The target is the thiamine biosynthesis protein of Propionibacterium freudenreichii.

Target sequence: MKVIINGEATQVDADTVAALVSQRTGRALAPDGTPADGGRLGLAVALNDEVVLRRNWHATPLTEGATIEIVTATQGG

Starting nanobody, numbered sequentially along the chain: QVQLQESGGGLVQAGGSLKLSCTASGLTSNIGRMGWFRQIARKKREFVASIDVLSGSTNYLDSVKGRFIISRDDAKNTLYLQMNSLKPEDTAVYYCAAEAVFDYEGDYTIEKYWGQGTQVTVSS

Predicted starting complex, target first:
């Protein structure tokens, strides 16, 4: 499937936001989007200009030509 | 809130160069990604380039790769776009954009901010 990530056309083998994030970070994710290894991702994701909250990543499908923004948090809060 | 102010646009002959600047002010500490978009009359805004604030990783529209260079001065909160080998088809209003990331109980959200735009005109 071809999508646009941070403005660049990218071929991905993922059918959900969760699968995409897992592949890009190399980290297995629990159903609520938390890393199985207990750390933090520090990432925000938007799909077609709408933020997708971490707990919704697993239920959010990707579609051909979707635009995806992945942005790293600069402060941990 | 973040305010973005572009400068450096103007008229240039084909083959020439321009350097755009964008200064961010306000609550800038949460900005995670900055970029440039452009709009040709009666078309949607088109992504041009972006830079990740922490890593410095860059992304470019294919048609500008090798001609445009995005960079950022962390100390001045200023984003730059060096535009070389300009073509008439690069004529557009260029907009600075910033994406700020906020943490709400482990769920990160994004807010997007736009500048007012600066006109770049490339004559043949």
């Amino acid at each position: 499937m071809k999508v646009i990530i941070n403005g660049e056309a990218t071929q991905v083998d993922a059918d959900t936001v969760a699968a995409l994030v897992s592949q890009r970070t190399g980290r297995a994710l629990a159903p609520d989007g938390t890393p199985a290894d207990g750390g933090r991702l520090g990432l925000a994701v938007a799909l077609n200009d709408e933020v997708v909250l971490r707990r919704n990543w697993h239920a959010t499908p990707l579609t051909e030509g979707a635009t995806i923004e992945i942005v790293t948090a600069t402060q941990g809060g | 809130q973040v305010q973005l102010q572009e400068s450096g646009g103007g008229l240039v002959q084909a083959g020439g160069s321009l350097k755009l600047s964008c200064t961010a002010s306000g609550l800038t500490s949460n900005i995670g990604r900055m970029g440039w978009f452009r709009q040709i009359a009666r078309k949607k805004r088109e992504f041009v380039a972006s830079i990740d604030v922490l890593s410095g990783s860059t992304n470019y529209l294919d048609s500008v790769k090798g001609r445009f260079i995005i960079s950022r001065d962390d100390a001045k909160n200023t984003l730059y776009l060096q535009m070389n080998s300009l073509k008439p088809e690069d004529t557009a209003v260029y907009y600075c954009a910033a994406e700020a990331v906020f943490d709400y109980e482990g769920d990160y959200t994004i807010e997007k901010y736009w500048g007012q735009g600066t006109q770049v005109t490339v004559s043949s």

All structures and binding changes here are a computational model's predictions, not laboratory observations.

## Trial 1

Is I110V in the binder's CDR3 an upgrade?

Result: No, a predicted downgrade. I110 rests against the target's strand residues A44, V45 and V71, and with valine no reliable pose emerges. The shorter side chain may fall short of this nonpolar patch. I110 stays.

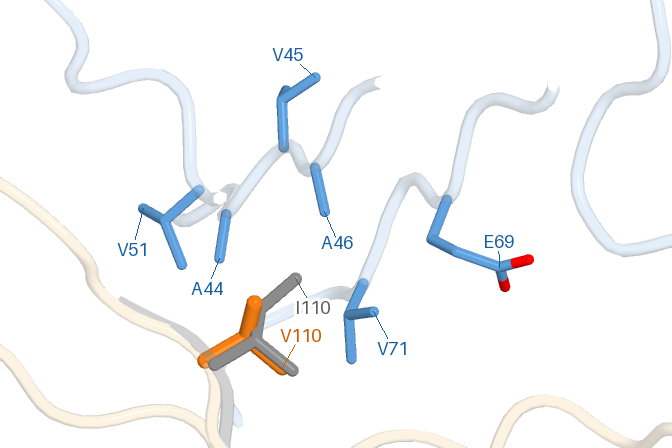
I110V near the target's A44, V45 and V71, with the old side chain gray, the new one orange and target residues blue. These views use one predicted model apiece and draw its polar contacts as dashes; the discussion ignores those that don't recur across predictions.

## Trial 2

True or false: I31L/G32D/R33D/D103R would cost the binder some of its binding.

Result: True; predicted binding falls sharply, with no dependable pose. In CDR1, R33 forms a salt bridge with the target's E69 and hydrogen-bonds to the backbone of N6. Aspartate could repel E69, though no replacement is isolated. All are dropped.

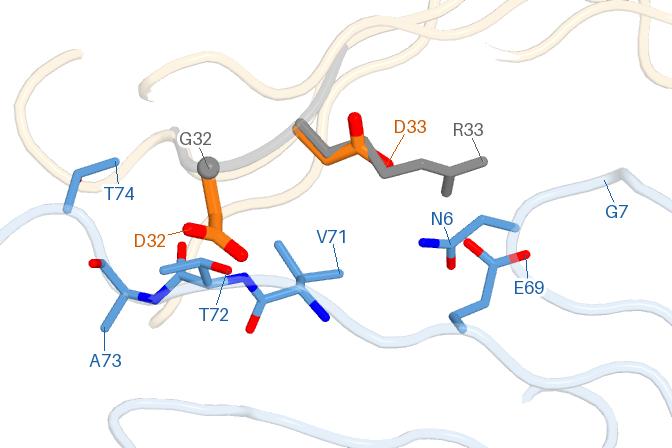
R33D and G32D, laid onto the earlier pose, near the target's N6, E69 and V71.

## Trial 3

Which way does D103E shift affinity?

Result: Upward; predicted affinity rises. In CDR3, D103 only grazes the target's R40, whereas glutamate lies against its terminal G77. The binder's D107 also gains packing on the target's R54. Longer reach with the same charge may explain the gain. D103E joins the best design so far.

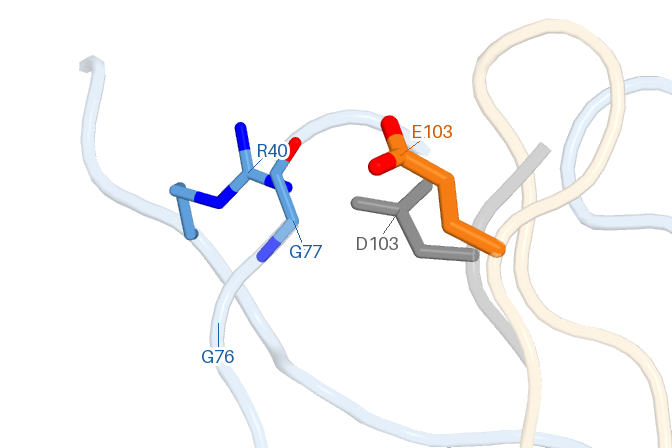
D103E near the target's R40, G76 and G77.

## Trial 4

Does S29A raise, lower or preserve binding?

Result: It roughly preserves predicted binding. This CDR1 residue loses its hydrogen bond to the target's Q75 but keeps a backbone hydrogen bond to T74, suggesting that the serine hydroxyl adds little. S29 stays.

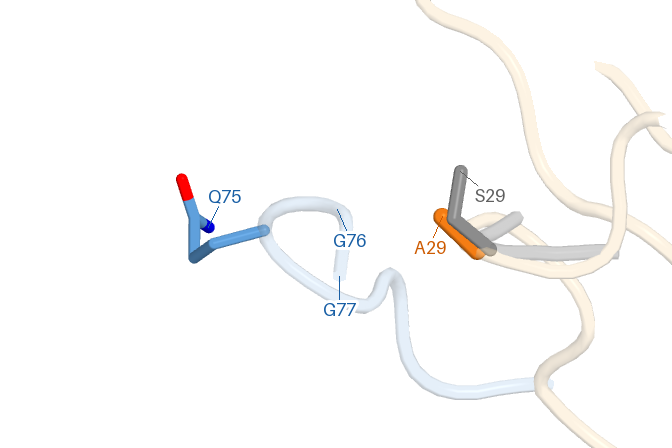
S29A near the target's Q75, G76 and G77.

## Trial 5

Is S29H an upgrade?

Result: No, more of a sidegrade in the model. Histidine likewise gives up the bond to the target's Q75 and keeps the one to T74. A backbone contact needs no particular side chain, which may explain the tolerance. S29 remains.

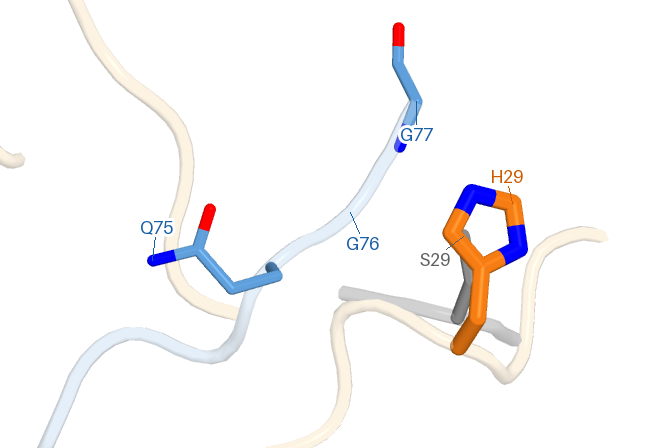
S29H beside the target's Q75, G76 and G77.

## Trial 6

True or false: G106P would weaken binding.

Result: True, predicted binding drops. The backbone of G106 in CDR3 hydrogen-bonds to the target's helical R54, which proline only brushes. The binder's V101 also loses the target's A44, though its E99 gains contact with E69. Proline, rigid and lacking a backbone NH, probably disturbs the loop. It is not kept.

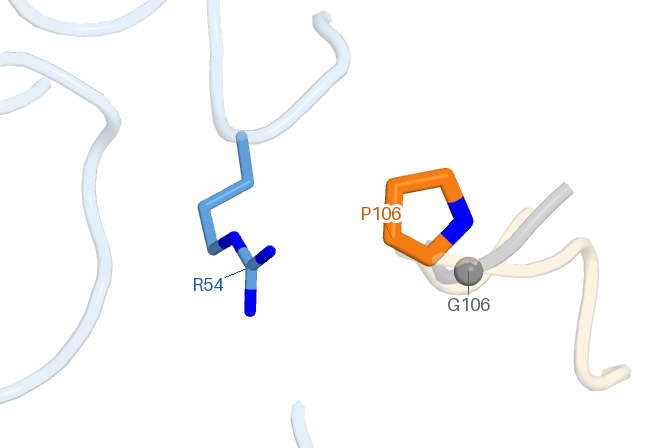
G106P beside the target's R54.

## Trial 7

Which way does N30G/D52S/V101Y/D107T move affinity?

Result: Downward; predicted affinity drops steeply, and no convincing pose remains. The binder's N30 and D52 hardly meet the target, but V101 sits on the target's A44, V71 and A73, and D107 engages L53 and R54. Tyrosine may crowd the first site and threonine weaken the second, but their effects cannot be separated. None is kept.

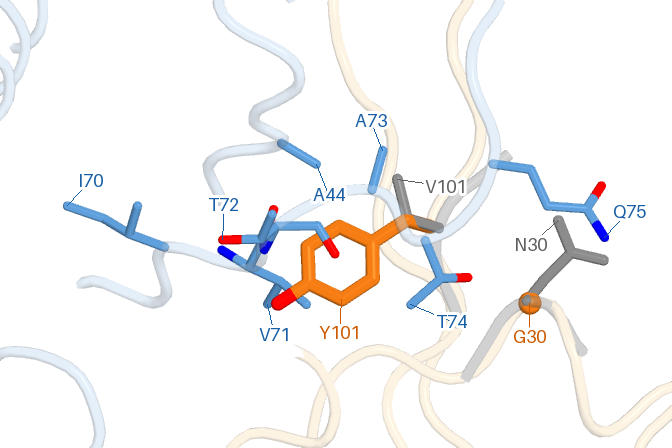
V101Y and N30G, laid onto the earlier pose, near the target's A44, V71, A73 and T74.

## Trial 8

Does R33M raise, lower or preserve binding?

Result: It lowers predicted binding. Methionine still leans on the target's N6 but loses arginine's hydrogen bond there and its salt bridge with E69. The binder's N59 gains a bond to the N6 backbone, while S29 loses its bond to the target's Q75. Length alone apparently cannot replace arginine's charged tip. R33 stays.

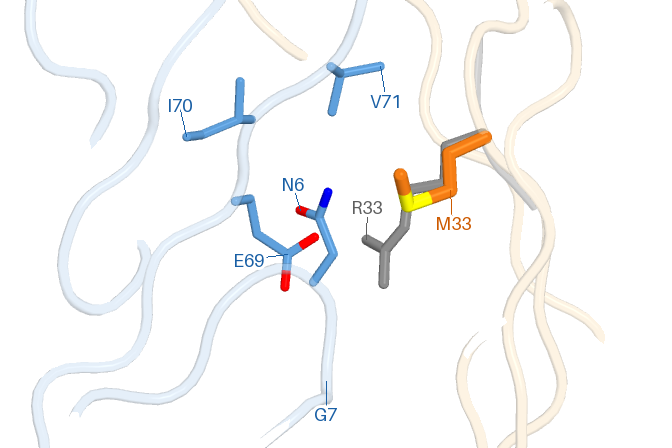
R33M near the target's N6 and E69.

## Trial 9

Is S29V/R33N/D52N/Y108I an upgrade?

Result: No, a large predicted downgrade, without a trustworthy pose. In CDR3, Y108 covers the target's G42, L43, A44 and A73 and hydrogen-bonds to R40 and the G77 backbone. Isoleucine lacks its ring and hydroxyl, and asparagine lacks the charge of R33. Either loss could contribute. The set is discarded.

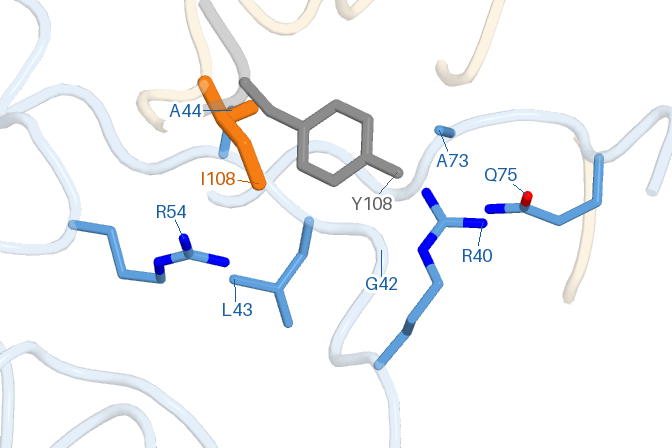
Y108I near the target's R40, G42, L43, A44 and A73.

## Trial 10

True or false: R33L/E103D/G106A/Y108F would cost the binder some binding.

Result: True; much predicted binding is lost, and the pose is uncertain. Phenylalanine keeps the ring of Y108 but not its hydroxyl, leucine cannot pair with the target's E69, and E103D undoes an earlier gain. No single cause is established, and nothing carries forward.

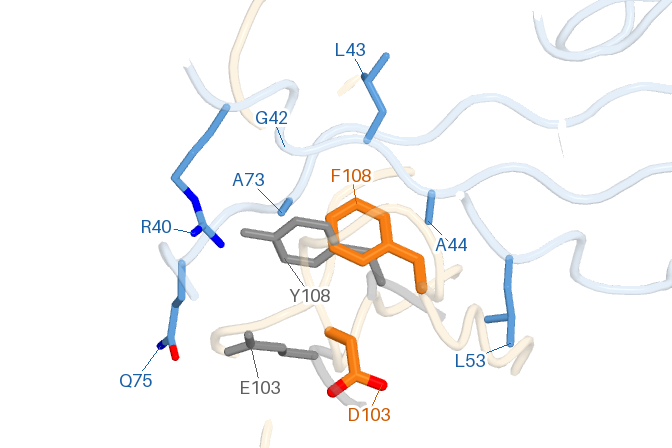
Y108F and E103D, laid onto the earlier pose, near the target's R40, L43 and A44.

## Trial 11

In which direction does S50I/N59T/Y108L/I110V shift affinity?

Result: Far downward in the prediction, with no settled pose. In CDR2, S50 and N59 only skim the target around N6. Y108L and I110V both shrink side chains that meet the target's A44, and I110V is already unfavorable alone, though the others' shares are unknown. All are dropped.

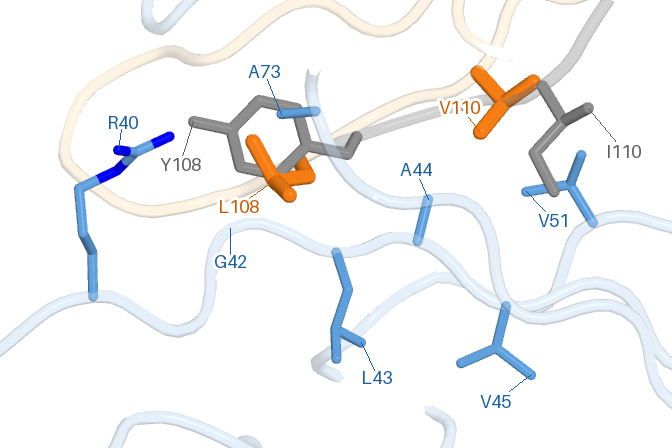
Y108L and I110V near the target's L43, A44, V45 and A73.

## Trial 12

Does E99W raise, lower or preserve binding?

Result: It raises predicted binding. In CDR3, E99 touches the target's V71 but puts a negative charge near its E69. Tryptophan lies against both, probably relieving repulsion while adding a broad packing surface. The binder's D52 and N59 gain hydrogen bonds to the target's T72 and N6 backbone, respectively, while R33 loses its bond to N6. E99W joins the best design so far.

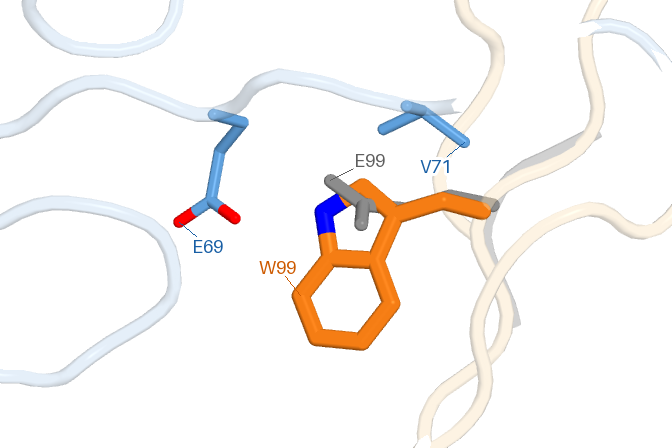
E99W beside the target's E69 and V71.

## Trial 13

Is V101I an upgrade?

Result: No, a predicted downgrade. Isoleucine keeps valine's contacts with the target's A44, V71 and A73 and adds L43 and T72, while the binder's K112 gains a salt bridge with the target's D49. However, the binder's D52 loses its bond to T72, and its T109 leaves the target's V51. The extra bulk may displace neighboring contacts. V101 stays.

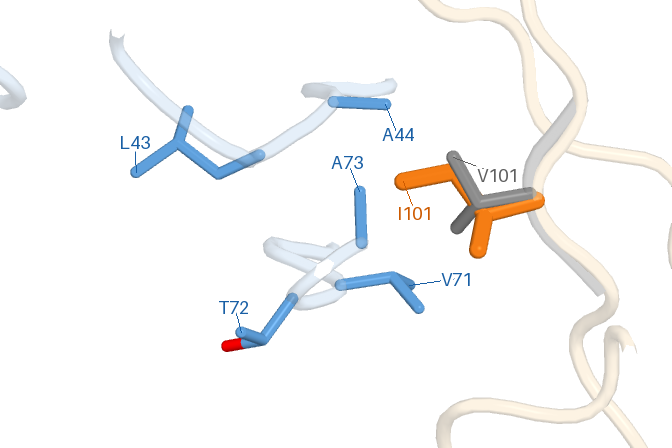
V101I near the target's L43, A44, V71, T72 and A73.

## Trial 14

True or false: R33M/V53I/E103D/Y104S would reduce binding.

Result: True, predicted binding declines. M33 adds the target's V71 to its N6 contact, and D103 forms a salt bridge with R40. Binder positions 53 and 104 make no lasting contact before or after. Meanwhile, D107 loses its packing and hydrogen bond with the target's R54, and D52 its bond to T72. These losses may outweigh the gains, and the set is dropped.

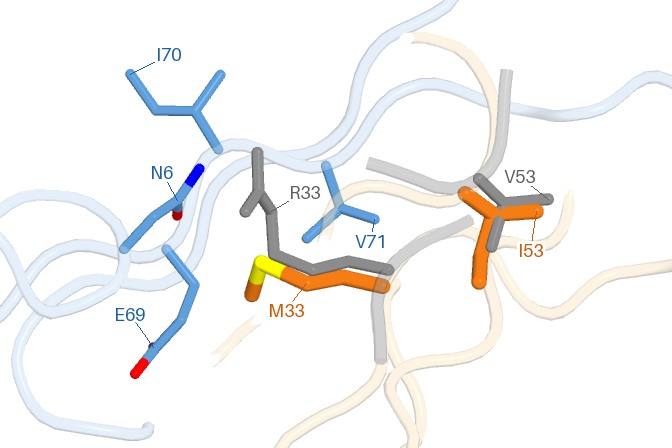
R33M and V53I, with the target's N6, E69 and V71.

## Trial 15

Which way does I110R shift affinity?

Result: Neither way; predicted affinity is about unchanged. Arginine trades packing on the target's A44, V45 and V71 for salt bridges with D49 and E69. The binder's K112 also pairs with D49, and its V53 meets the target's T74. Charge pairing seems to offset the lost packing. I110 stays.

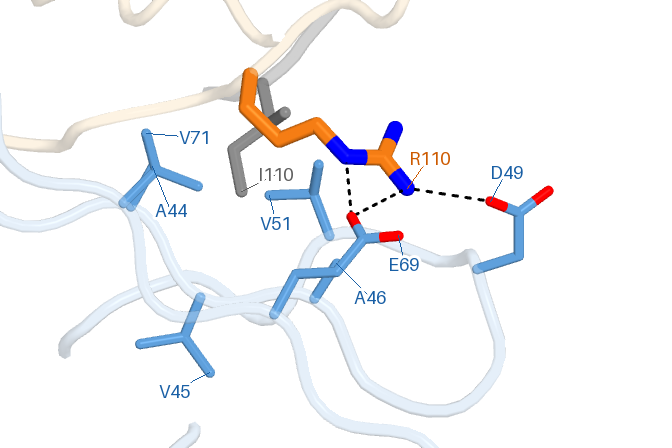
I110R near the target's A44, V45, D49, E69 and V71.

## Trial 16

Does R33G raise, lower or preserve binding?

Result: It greatly lowers predicted binding, leaving no credible pose. By now R33 only packs against the target's N6, so its contacts hardly explain so large a loss. Glycine may leave a gap or loosen CDR1. R33 remains.

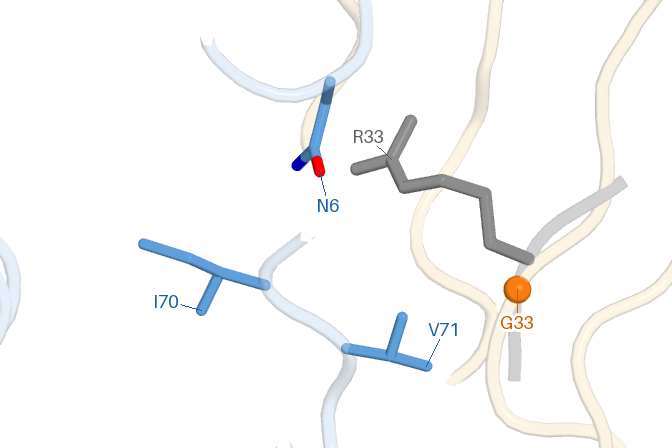
R33G near the target's N6, I70 and V71.

## Trial 17

Is V101I/F102L/G106D/D107E an upgrade?

Result: Yes, a predicted upgrade. D106 keeps the backbone hydrogen bond to the target's R54 and adds a salt bridge. E107 retains its predecessor's contacts with L53 and R54 and gains a salt bridge and hydrogen bond with R55. I101 extends to the target's L43 and T72, while position 102 still has no stable contact. The binder's Y108 loses the target's R40 and A73, and its L54 loses T74.

Since V101I alone is unfavorable, the acids facing the arginines are a plausible source of the gain, but neither is isolated. All four replacements join the best design so far.

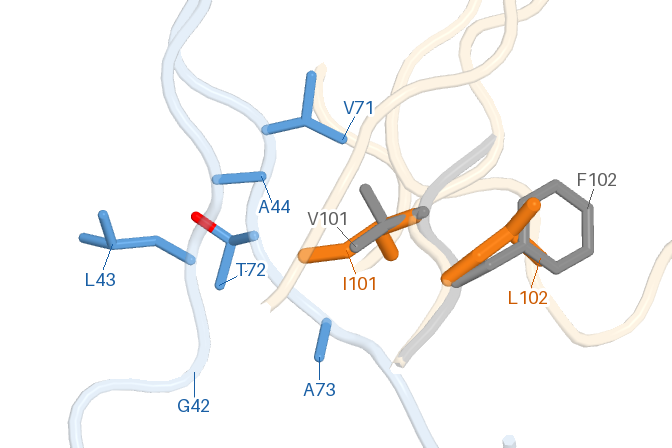
V101I and F102L, with the target's L43, A44, V71, T72 and A73.

## Trial 18

True or false: G32N/D52Y/Y108N/I110M would cost the binder some binding.

Result: True; predicted binding falls heavily, and no clear pose is found. Y108 and I110 together cover the target from G42 to A46, which a small polar asparagine and a flexible methionine may do poorly. Larger residues at binder positions 32 and 52 could also crowd the target's T72. The causes cannot be separated, and none is kept.

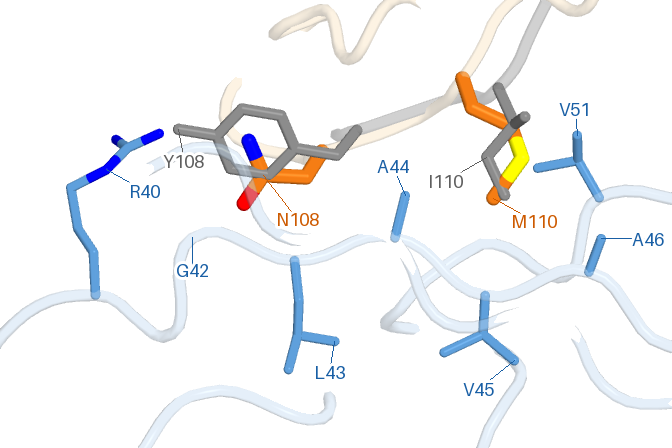
I110M and Y108N near the target's G42, L43, A44, V45 and A46.

## What the target wants

The best design overall carries E99W/V101I/F102L/D103E/G106D/D107E and is predicted to bind far better than the start, with a confidently modelled interface.

Final sequence: QVQLQESGGGLVQAGGSLKLSCTASGLTSNIGRMGWFRQIARKKREFVASIDVLSGSTNYLDSVKGRFIISRDDAKNTLYLQMNSLKPEDTAVYYCAAWAILEYEDEYTIEKYWGQGTQVTVSS

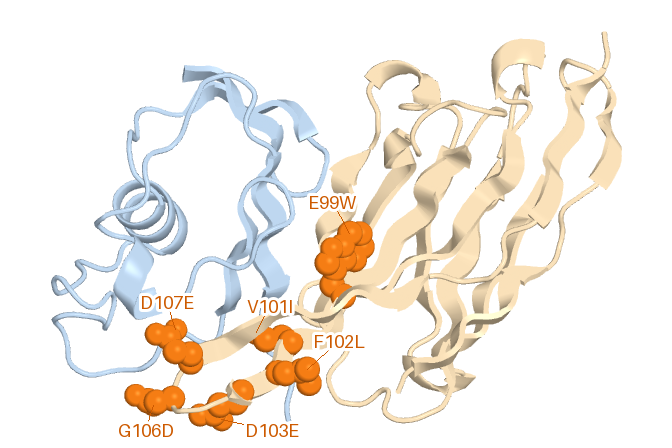
The whole final complex, with the target pale blue, the binder pale orange and side chains that differ from the start as orange spheres.

The predictions favor a CDR3 that covers the target's strands around A44 and V71 with nonpolar and aromatic side chains: W99, I101, Y108 and I110. Isoleucine at 101 helps, if at all, only alongside other replacements, and arginine can stand in at 110 by reaching nearby acids. Negative charge appears to suit binder positions 106 and 107, opposite the target's R54 and R55, and glutamate is preferred to aspartate at 103. In CDR1, the predictions favor R33 against the target's N6, while position 29 tolerates alanine or histidine.

They disfavor an acid at 99 beside the target's E69, proline at 106, valine at 110, and methionine or glycine at 33. Every variant replacing Y108 fares much worse, though always with other replacements present.